The target is the DNA replication complex GINS protein PSF3 from Chytridiomycetes.

Target sequence: MGDEYWDLDAILAEQQKLPSFFRMDVPGYGFLEGNLDVDLAANTRIELPYWLAEHLALNDYIDLELPKCFGHRVRNDLNASPTSVNLGSLCSYYYRFGVKIINLVVDAMLPDILADAFIARLPLIMDYTQTSRLRTDRSEFIYSLDETEKELYKTGHESVTAMAQWDQRKAVRIHTAEVLRRERTM

Starting minibinder sequence: MSEHGRRMYDRAMQLARELLEERARQAEETARNPDLTPRERQEEKLEVFQAFIDKSFQDIEEFGRM

Backbone model:
């Protein structure tokens, strides 16, 4: 699949942090937990960006833990009411980072959770694109979306706006033609 | 609601129904295939999920490119 569509967002998703535990003491690396003058003790929980955690995990230097945004609490919330979950506050790149996590660890349910959440939220996202409907909570709704969903909303909103402008221009043209036609037959 | 906005909403609802049906078929097929490893199972589901996202953007973007 071509990934130009996702290239920048894929890079930003790789900056997301992943809970990690070094399997050994690492001399002089205490700065990774904010202590510049000390060694990093084995099994200390530390947050590493995905791109670094991936490399270290593949070489057996660290063990990984799922981020809380993919934990049981969030999975239960999504199962109960997928449209009411604030994905944007949990992880701005919820879907893209979730895909990265799937490629790194085996989790039988995570792919289904992502797909089901995306599908369940899609009609509500498109409902909010309607410019003719007054929505007092529009800004709060958009804030609750992850970046993939925000892009989808933007695409749908721009399409609705462009077609409304076309319809307005067509109505003006039809009215003008009717006035001219009536003058000719009078 | 504008006529275009109504059509966009209807298309999104139809797309969601089609994706739900495809999701159900995939889940049943995956459950009945004993030859897949856990990693292979994840890779197939991920490919389907990526396709769902791509299709959503294509359908909406193509409509707006008239």
């Amino acid at each position: 699949m071509g990934d130009e569509y996702w290239d920048l967002d894929a890079i930003l998703a790789e900056q997301q942090k992943l809970p990690s535990f070094f399997r050994m003491d690492v001399p002089g690396y205490g700065f990774l937990e904010g202590n510049l003058d000390v060694d990093l003790a084995a099994n200390t929980r530390i947050e590493l960006p995905y791109w670094l955690a991936e490399h270290l995990a593949l070489n057996d230097y660290i063990d990984l833990e799922l981020p809380k945004c993919f934990g049981h609490r969030v999975r239960n919330d999504l199962n109960a009411s997928p449209t009411s979950v604030n994905l944007g506050s949990l992880c701005s790149y919820y879907y893209r980072f979730g895909v990265k996590i799937i490629n790194l660890v085996v989790d039988a349910m995570l792919p289904d959770i992502l797909a089901d959440a995306f599908i369940a939220r899609l009609p509500l996202i498109m409902d909010y694109t309607q410019t003719s409907r007054l929505r007092t909570d529009r800004s709060e709704f958009i804030y609750s979306l992850d970046e993939t969903e925000k892009e989808l909303y933007k695409t749908g909103h721009e399409s609705v706006t462009a077609m409304a402008q076309w319809d307005q221009r067509k109505a003006v043209r039809i009215h003008t033609a009717e006035v001219l036609r009536r003058e000719r037959t009078m | 609601m504008s006529e275009h906005g109504r059509r966009m909403y209807d298309r999104a609802m139809q797309l969601a129904r089609e994706l739900l049906e495809e999701r159900a078929r995939q889940a049943e097929e995956t459950a009945r295939n004993p030859d897949l490893t856990p990693r292979e199972r994840q890779e197939e589901k991920l490919e389907v999920f990526q396709a769902f996202i791509d299709k959503s953007f294509q359908d909406i973007e193509e409509f707006g490119r008239m």

All structures and effects described here are computational predictions, and none has been checked by experiment.

p.Tyr9Arg + p.Leu46Tyr + p.Ser56Ile weakens predicted binding relative to the starting design, which remains the parent sequence. Binder Arg9 forms a salt bridge with target Asp127, and Tyr46 keeps the leucine's contacts with target Val99 and Ile102. Ile56 meets target Leu122, whereas the serine met target Phe118. Added bulk at position 46 or 56 may outweigh the new charge pair, although no edit is isolated.

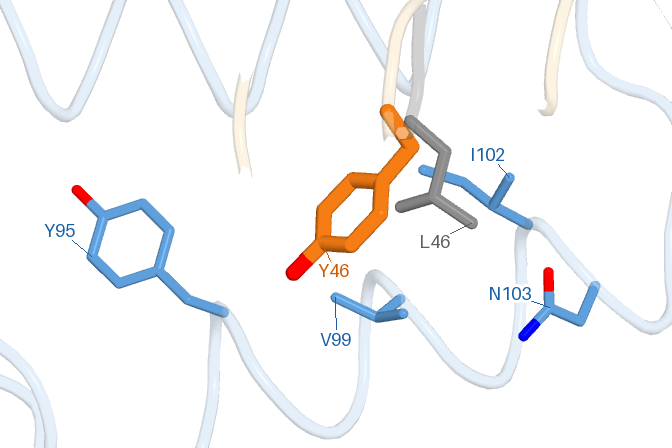
p.Leu46Tyr beside target Tyr95, Val99, Ile102 and Asn103, with the old side chain gray, the new one orange and target residues blue. Dashes in these pictures mark polar contacts in a single prediction; the text goes by what most predictions agree on, which may be fewer bonds.

The p.Arg39His + p.Phe49Ile + p.Phe57Met variant looks like a large step backward in predicted binding, and it cannot be placed reliably on the target. In the parent sequence, Phe49 sits among target Tyr95, Val99, Leu114, Ala115 and Phe118, while Phe57 rests against target Glu151 and Leu152. Removing both rings from binder helix 2 probably costs much of this packing.

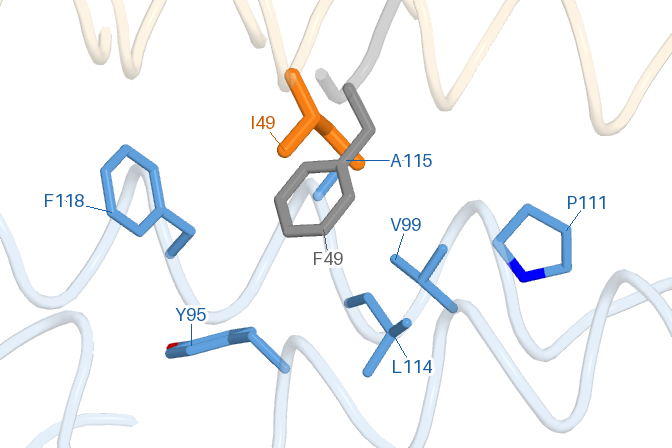
p.Phe49Ile overlaid on the parent pose, among target Tyr95, Val99, Leu114, Ala115 and Phe118.

The p.Phe49Met + p.Phe63Leu variant is dropped, as it is predicted to bind worse. Binder Met49 retains target Leu114 and Ala115 but loses target Tyr95, Val99 and Phe118, and Leu63 only grazes target Ser159. A flexible hydrophobic chain seems to fill this pocket less completely than an aromatic ring.

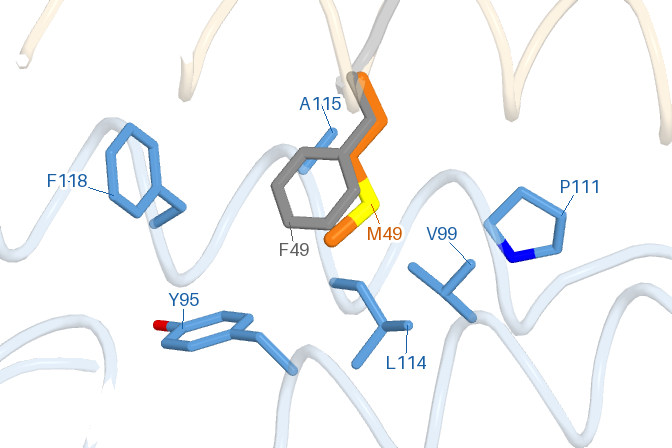
p.Phe49Met among target Tyr95, Val99, Leu114, Ala115 and Phe118.

After p.Leu19Lys + p.Ile60His, the binder is expected to bind far more loosely, and no dependable bound structure emerges. Parent Leu19 lies against target Ile119, and Ile60 against target Met126, Leu152 and Thr155. These largely nonpolar patches presumably offer little compensation for stripping water from charged or polar groups.

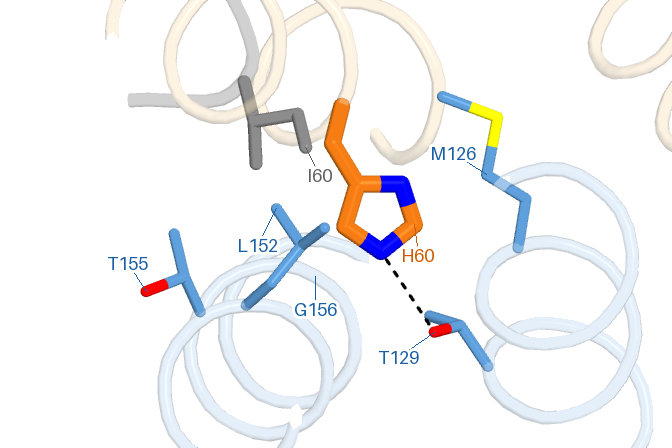
p.Ile60His near target Met126, Leu152 and Thr155.

With p.Phe49Gly + p.Ile53Val, modelled binding is much looser than for the parent sequence, and the binder's position is uncertain. Glycine removes the pocket-filling ring and tends to destabilize helices, while valine shortens another side chain that contacts target Phe118. Together they probably leave this hydrophobic surface poorly covered.

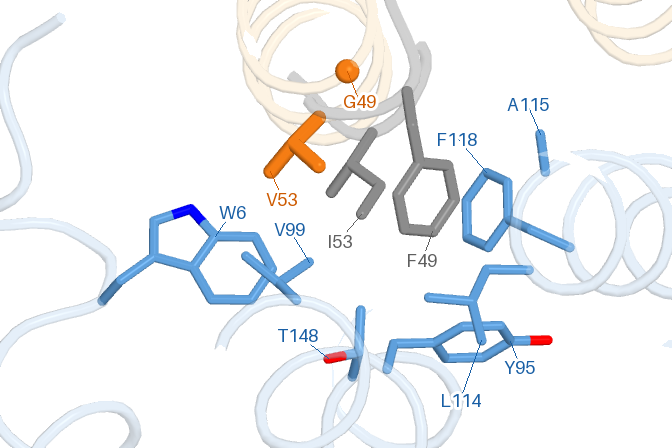
p.Phe49Gly + p.Ile53Val overlaid on the parent pose, near target Tyr95, Val99, Leu114 and Phe118.

When p.Ala27Ser + p.Glu43Gln is introduced, predicted binding improves, and both edits enter the parent sequence. Binder position 27 has no persistent target contact as either residue. Gln43 brushes target Asn103, where the glutamate had no stable partner. A neutral amide may suit this edge better than a negative charge, but so light a contact hardly explains the gain.

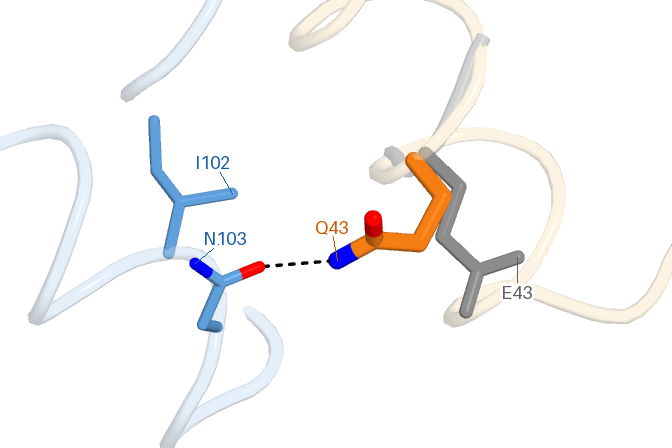
p.Glu43Gln beside target Ile102 and Asn103.

p.Ala12Arg + p.Met13Ala + p.Ala16Phe leaves predicted binding about the same and is not retained. On binder helix 1, Arg12 adds a salt bridge with target Asp127, and Phe16 reaches target Ile119. However, binder Tyr9 and Leu19 lose their respective contacts with those residues, and Ala13 gives up target Pro123. The larger side chains appear mostly to take over their neighbors' roles.

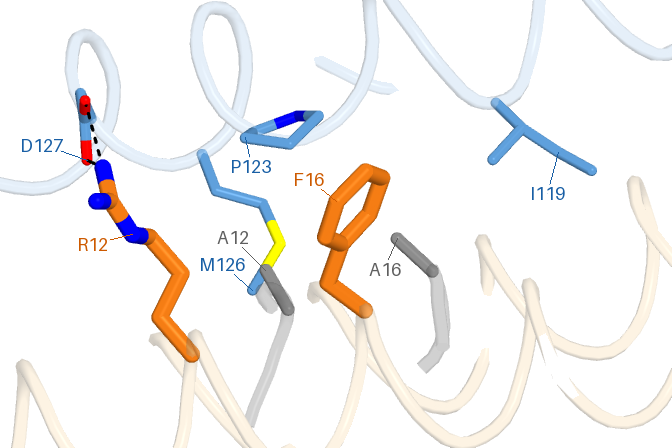
p.Ala12Arg + p.Ala16Phe beside target Ile119, Pro123, Met126 and Asp127.

The p.Met8Leu + p.Ala12Ser + p.Ser56Ala variant looks like an improvement in the predictions and becomes the parent sequence. Binder Leu8 lies against target Met126 and Gly156, whereas the methionine contacted target Val160. Nearby, binder Met1 and His4 gain hydrogen bonds to target Ser132 and Ser159, respectively. Ser12 still meets target Met126, and Ala56 target Phe118 and Leu152, so the gain may reflect better seating of the start of helix 1.

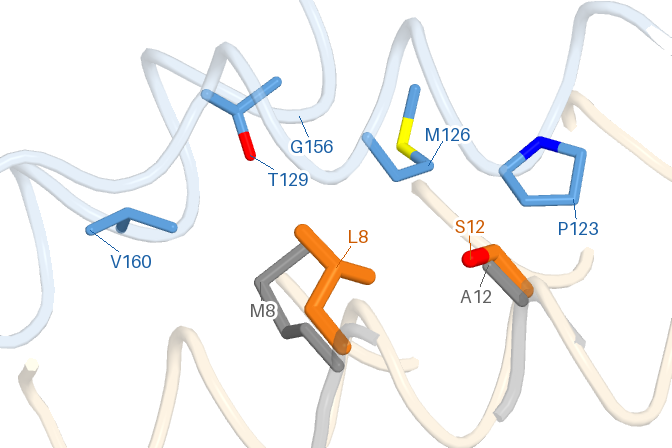
p.Met8Leu + p.Ala12Ser near target Pro123, Met126, Gly156 and Val160.

The p.Leu15His + p.Gln43Glu variant is discarded, with far worse predicted binding. Binder His15 loses the leucine's contact with target Leu122, and Glu43 no longer reaches target Asn103. The hydrogen bonds from binder Met1 and His4 also disappear. Lost hydrophobic packing may unsettle helix 1, although the restored charge at position 43 could contribute too.

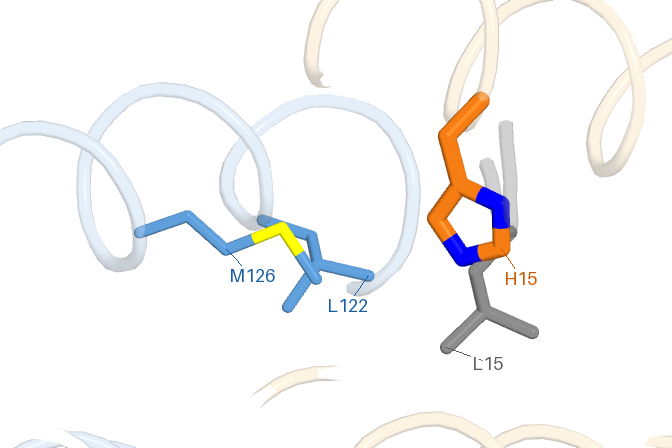
p.Leu15His beside target Leu122 and Met126.

After the reversion p.Leu8Met, the binder is predicted to bind more loosely, so Leu8 stays. Methionine keeps target Met126 and Gly156 and even adds target Gln130, but binder Met1, Tyr9 and Arg23 lose contacts elsewhere. This single edit isolates a preference for leucine, perhaps because its compact, branched shape positions the helix better.

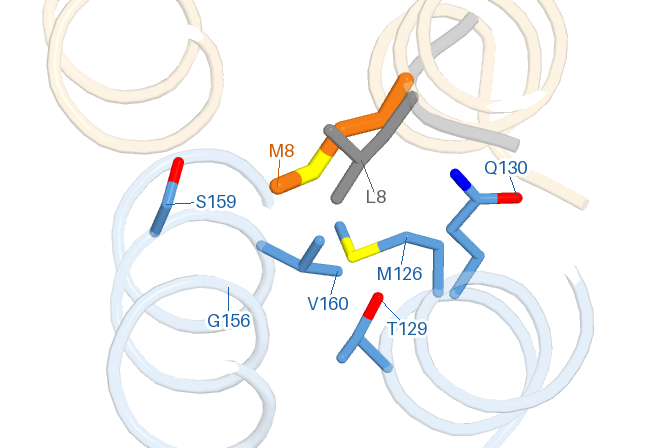
p.Leu8Met among target Met126, Gln130, Gly156 and Val160.

With p.Phe63Met, computed binding is looser, and the parent sequence is kept. Both side chains merely skim target Ser159, so local contacts do not explain the result. The effect may be indirect, since binder Met1 loses its backbone hydrogen bond to target Ser132, and Arg23 its packing against target Asp116.

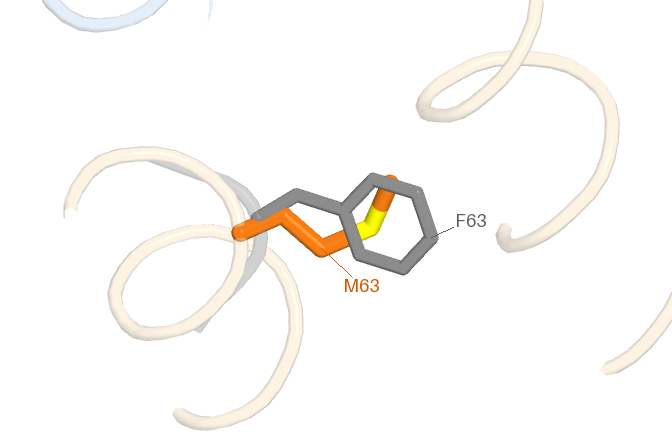
p.Phe63Met, with no target residue near enough to be drawn.

When p.Arg23Glu + p.Phe49Asp is introduced, predicted binding is greatly weakened, with no well-defined complex. Parent Arg23 forms salt bridges with target Asp112 and Asp116, which a glutamate would likely repel. Asp49 would bring a charge into the hydrophobic pocket that phenylalanine fills. Either change could be damaging, and their effects are not separated.

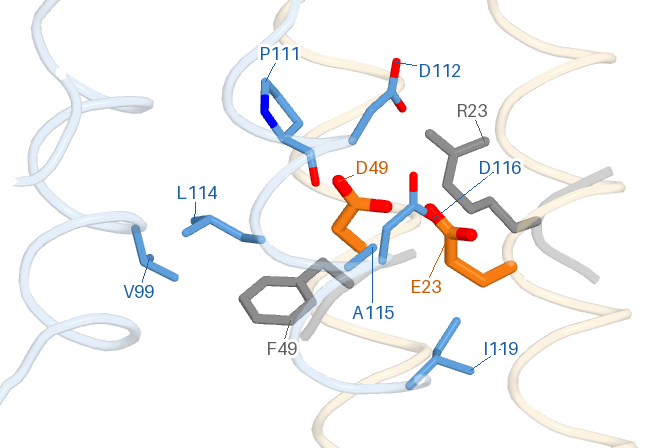
p.Arg23Glu + p.Phe49Asp overlaid on the parent pose, near target Val99, Asp112, Leu114 and Asp116.

p.Gln42Arg + p.Ala56Arg sharply weakens predicted binding and leaves the bound arrangement unresolved. Parent Gln42 hydrogen-bonds to the backbone of target Ile102, Val105 and Asp107, where a helix runs into a loop. Ala56 fits against target Phe118 and Leu152. Arginine probably cannot reproduce the amide's bonding at the first site and is likely too large and charged for the second.

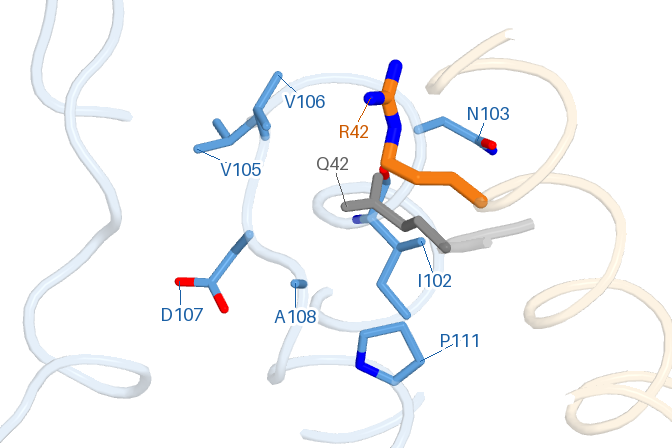
p.Gln42Arg beside target Ile102, Val105, Val106 and Asp107.

The p.Ser12Leu + p.Lys45Leu + p.Leu46Arg variant looks like a major setback in the predictions, which yield no trustworthy placement. Binder Leu45 cannot keep the lysine's salt bridge with target Asp112, and Arg46 puts a charge where leucine covered target Val99 and Ile102. Both are plausible mismatches, while the effect of a larger residue 12 beside target Met126 is unclear.

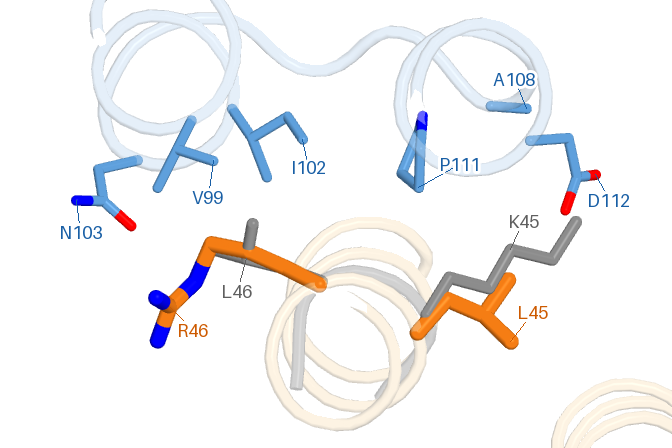
p.Lys45Leu + p.Leu46Arg near target Val99, Ile102, Pro111 and Asp112.

The p.His4Ala variant is kept as the parent sequence, as it is predicted to bind better. Binder His4 hydrogen-bonds to target Ser159 and contacts target Val160 and Met163, whereas Ala4 rests against target Met163 and Ala164. Binder Leu8 now reaches target Val160, and binder Ile60 and Phe63 engage target Ser159 through a backbone hydrogen bond and packing, respectively. A small, helix-favoring residue may let both binder helices settle closer.

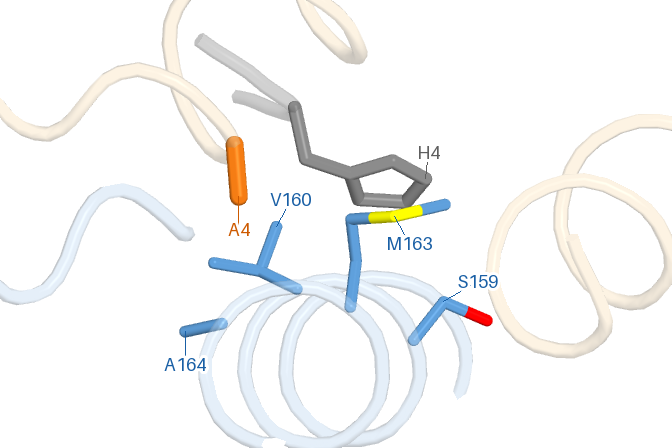
p.His4Ala beside target Ser159, Val160, Met163 and Ala164.

After p.Leu19Arg + p.Gln42Arg, the binder is expected to bind much more loosely. Binder Arg19 still contacts target Ile119, but neighboring Leu15 and Arg23 lose packing. Arg42 shifts to target Ala108 and Pro111, abandoning the glutamine's hydrogen bonds to the target backbone. Both variants containing Arg42 fare badly, which suggests that those bonds matter, though neither isolates the edit.

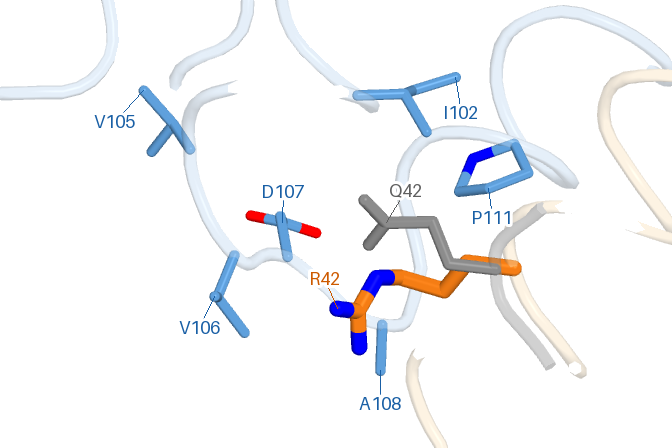
p.Gln42Arg near target Ile102, Val105, Asp107, Ala108 and Pro111.

With p.Met66Tyr, the binder is predicted to bind much like the parent sequence, which is retained. The binder's terminal methionine lightly contacts target Met163 and Trp166, while tyrosine lies more fully against the tryptophan. An aromatic contact from a presumably mobile chain end seems to add little.

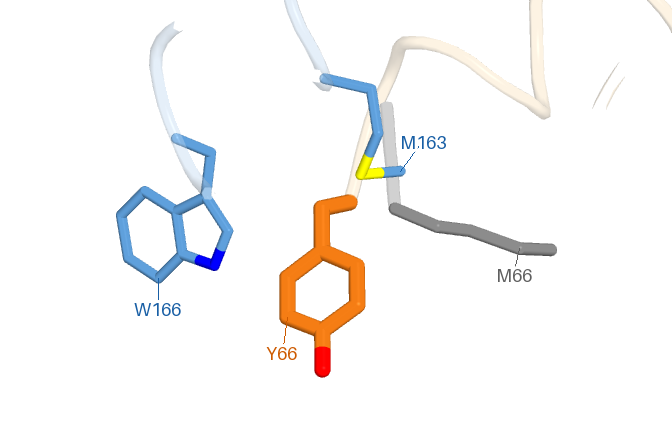
p.Met66Tyr beside target Met163 and Trp166.

When p.Ala56Ser + p.Met66Glu is introduced, predicted binding is essentially unchanged, and neither edit is carried forward. Binder Ser56 contacts target Phe118 as alanine does, and Glu66 rests against target Met163. Unless the effects cancel, position 56 accepts either small residue and position 66 tolerates a charge.

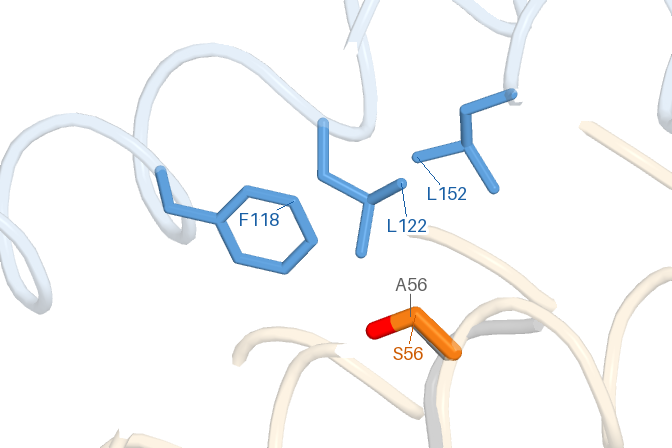
p.Ala56Ser near target Phe118, Leu122 and Leu152.

The best design overall carries p.His4Ala + p.Met8Leu + p.Ala12Ser + p.Ala27Ser + p.Glu43Gln + p.Ser56Ala. It is predicted to bind far better than the starting design, through a confidently modelled interface.

Final sequence: MSEAGRRLYDRSMQLARELLEERARQSEETARNPDLTPRERQQEKLEVFQAFIDKAFQDIEEFGRM

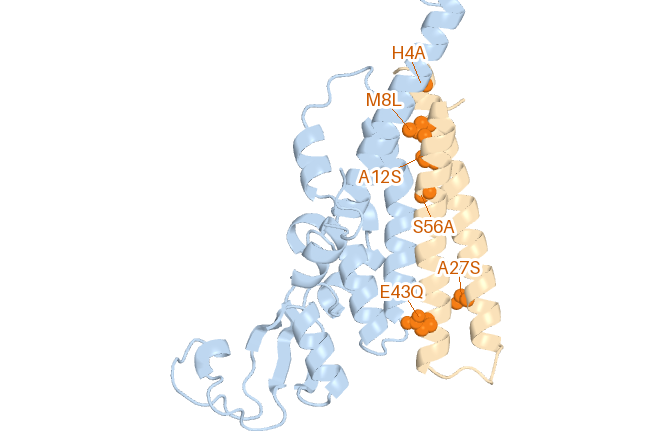
The final complex, with the target pale blue, the binder pale orange and side chains that differ from the start as orange spheres.

The predictions favor a binder with aromatic Phe49 in the pocket lined by target Tyr95, Val99, Leu114, Ala115 and Phe118, supported by nonpolar binder Leu15, Leu19, Leu46, Ile53, Phe57 and Ile60. Around this core, they favor the Gln42 amide against the target backbone, and positive Arg23 and Lys45 at the acidic patch formed by target Asp112 and Asp116. These preferences are inferred from contacts and combined edits, as are those for neutral Gln43 and a small residue at position 56. Single edits directly support Ala4 over histidine, and Leu8 and Phe63 over methionine, while position 66 appears permissive. The predictions disfavor removing the ring at position 49, placing charged or polar groups at the nonpolar positions, replacing Gln42 with arginine, and losing the positive charges that face the target's aspartates.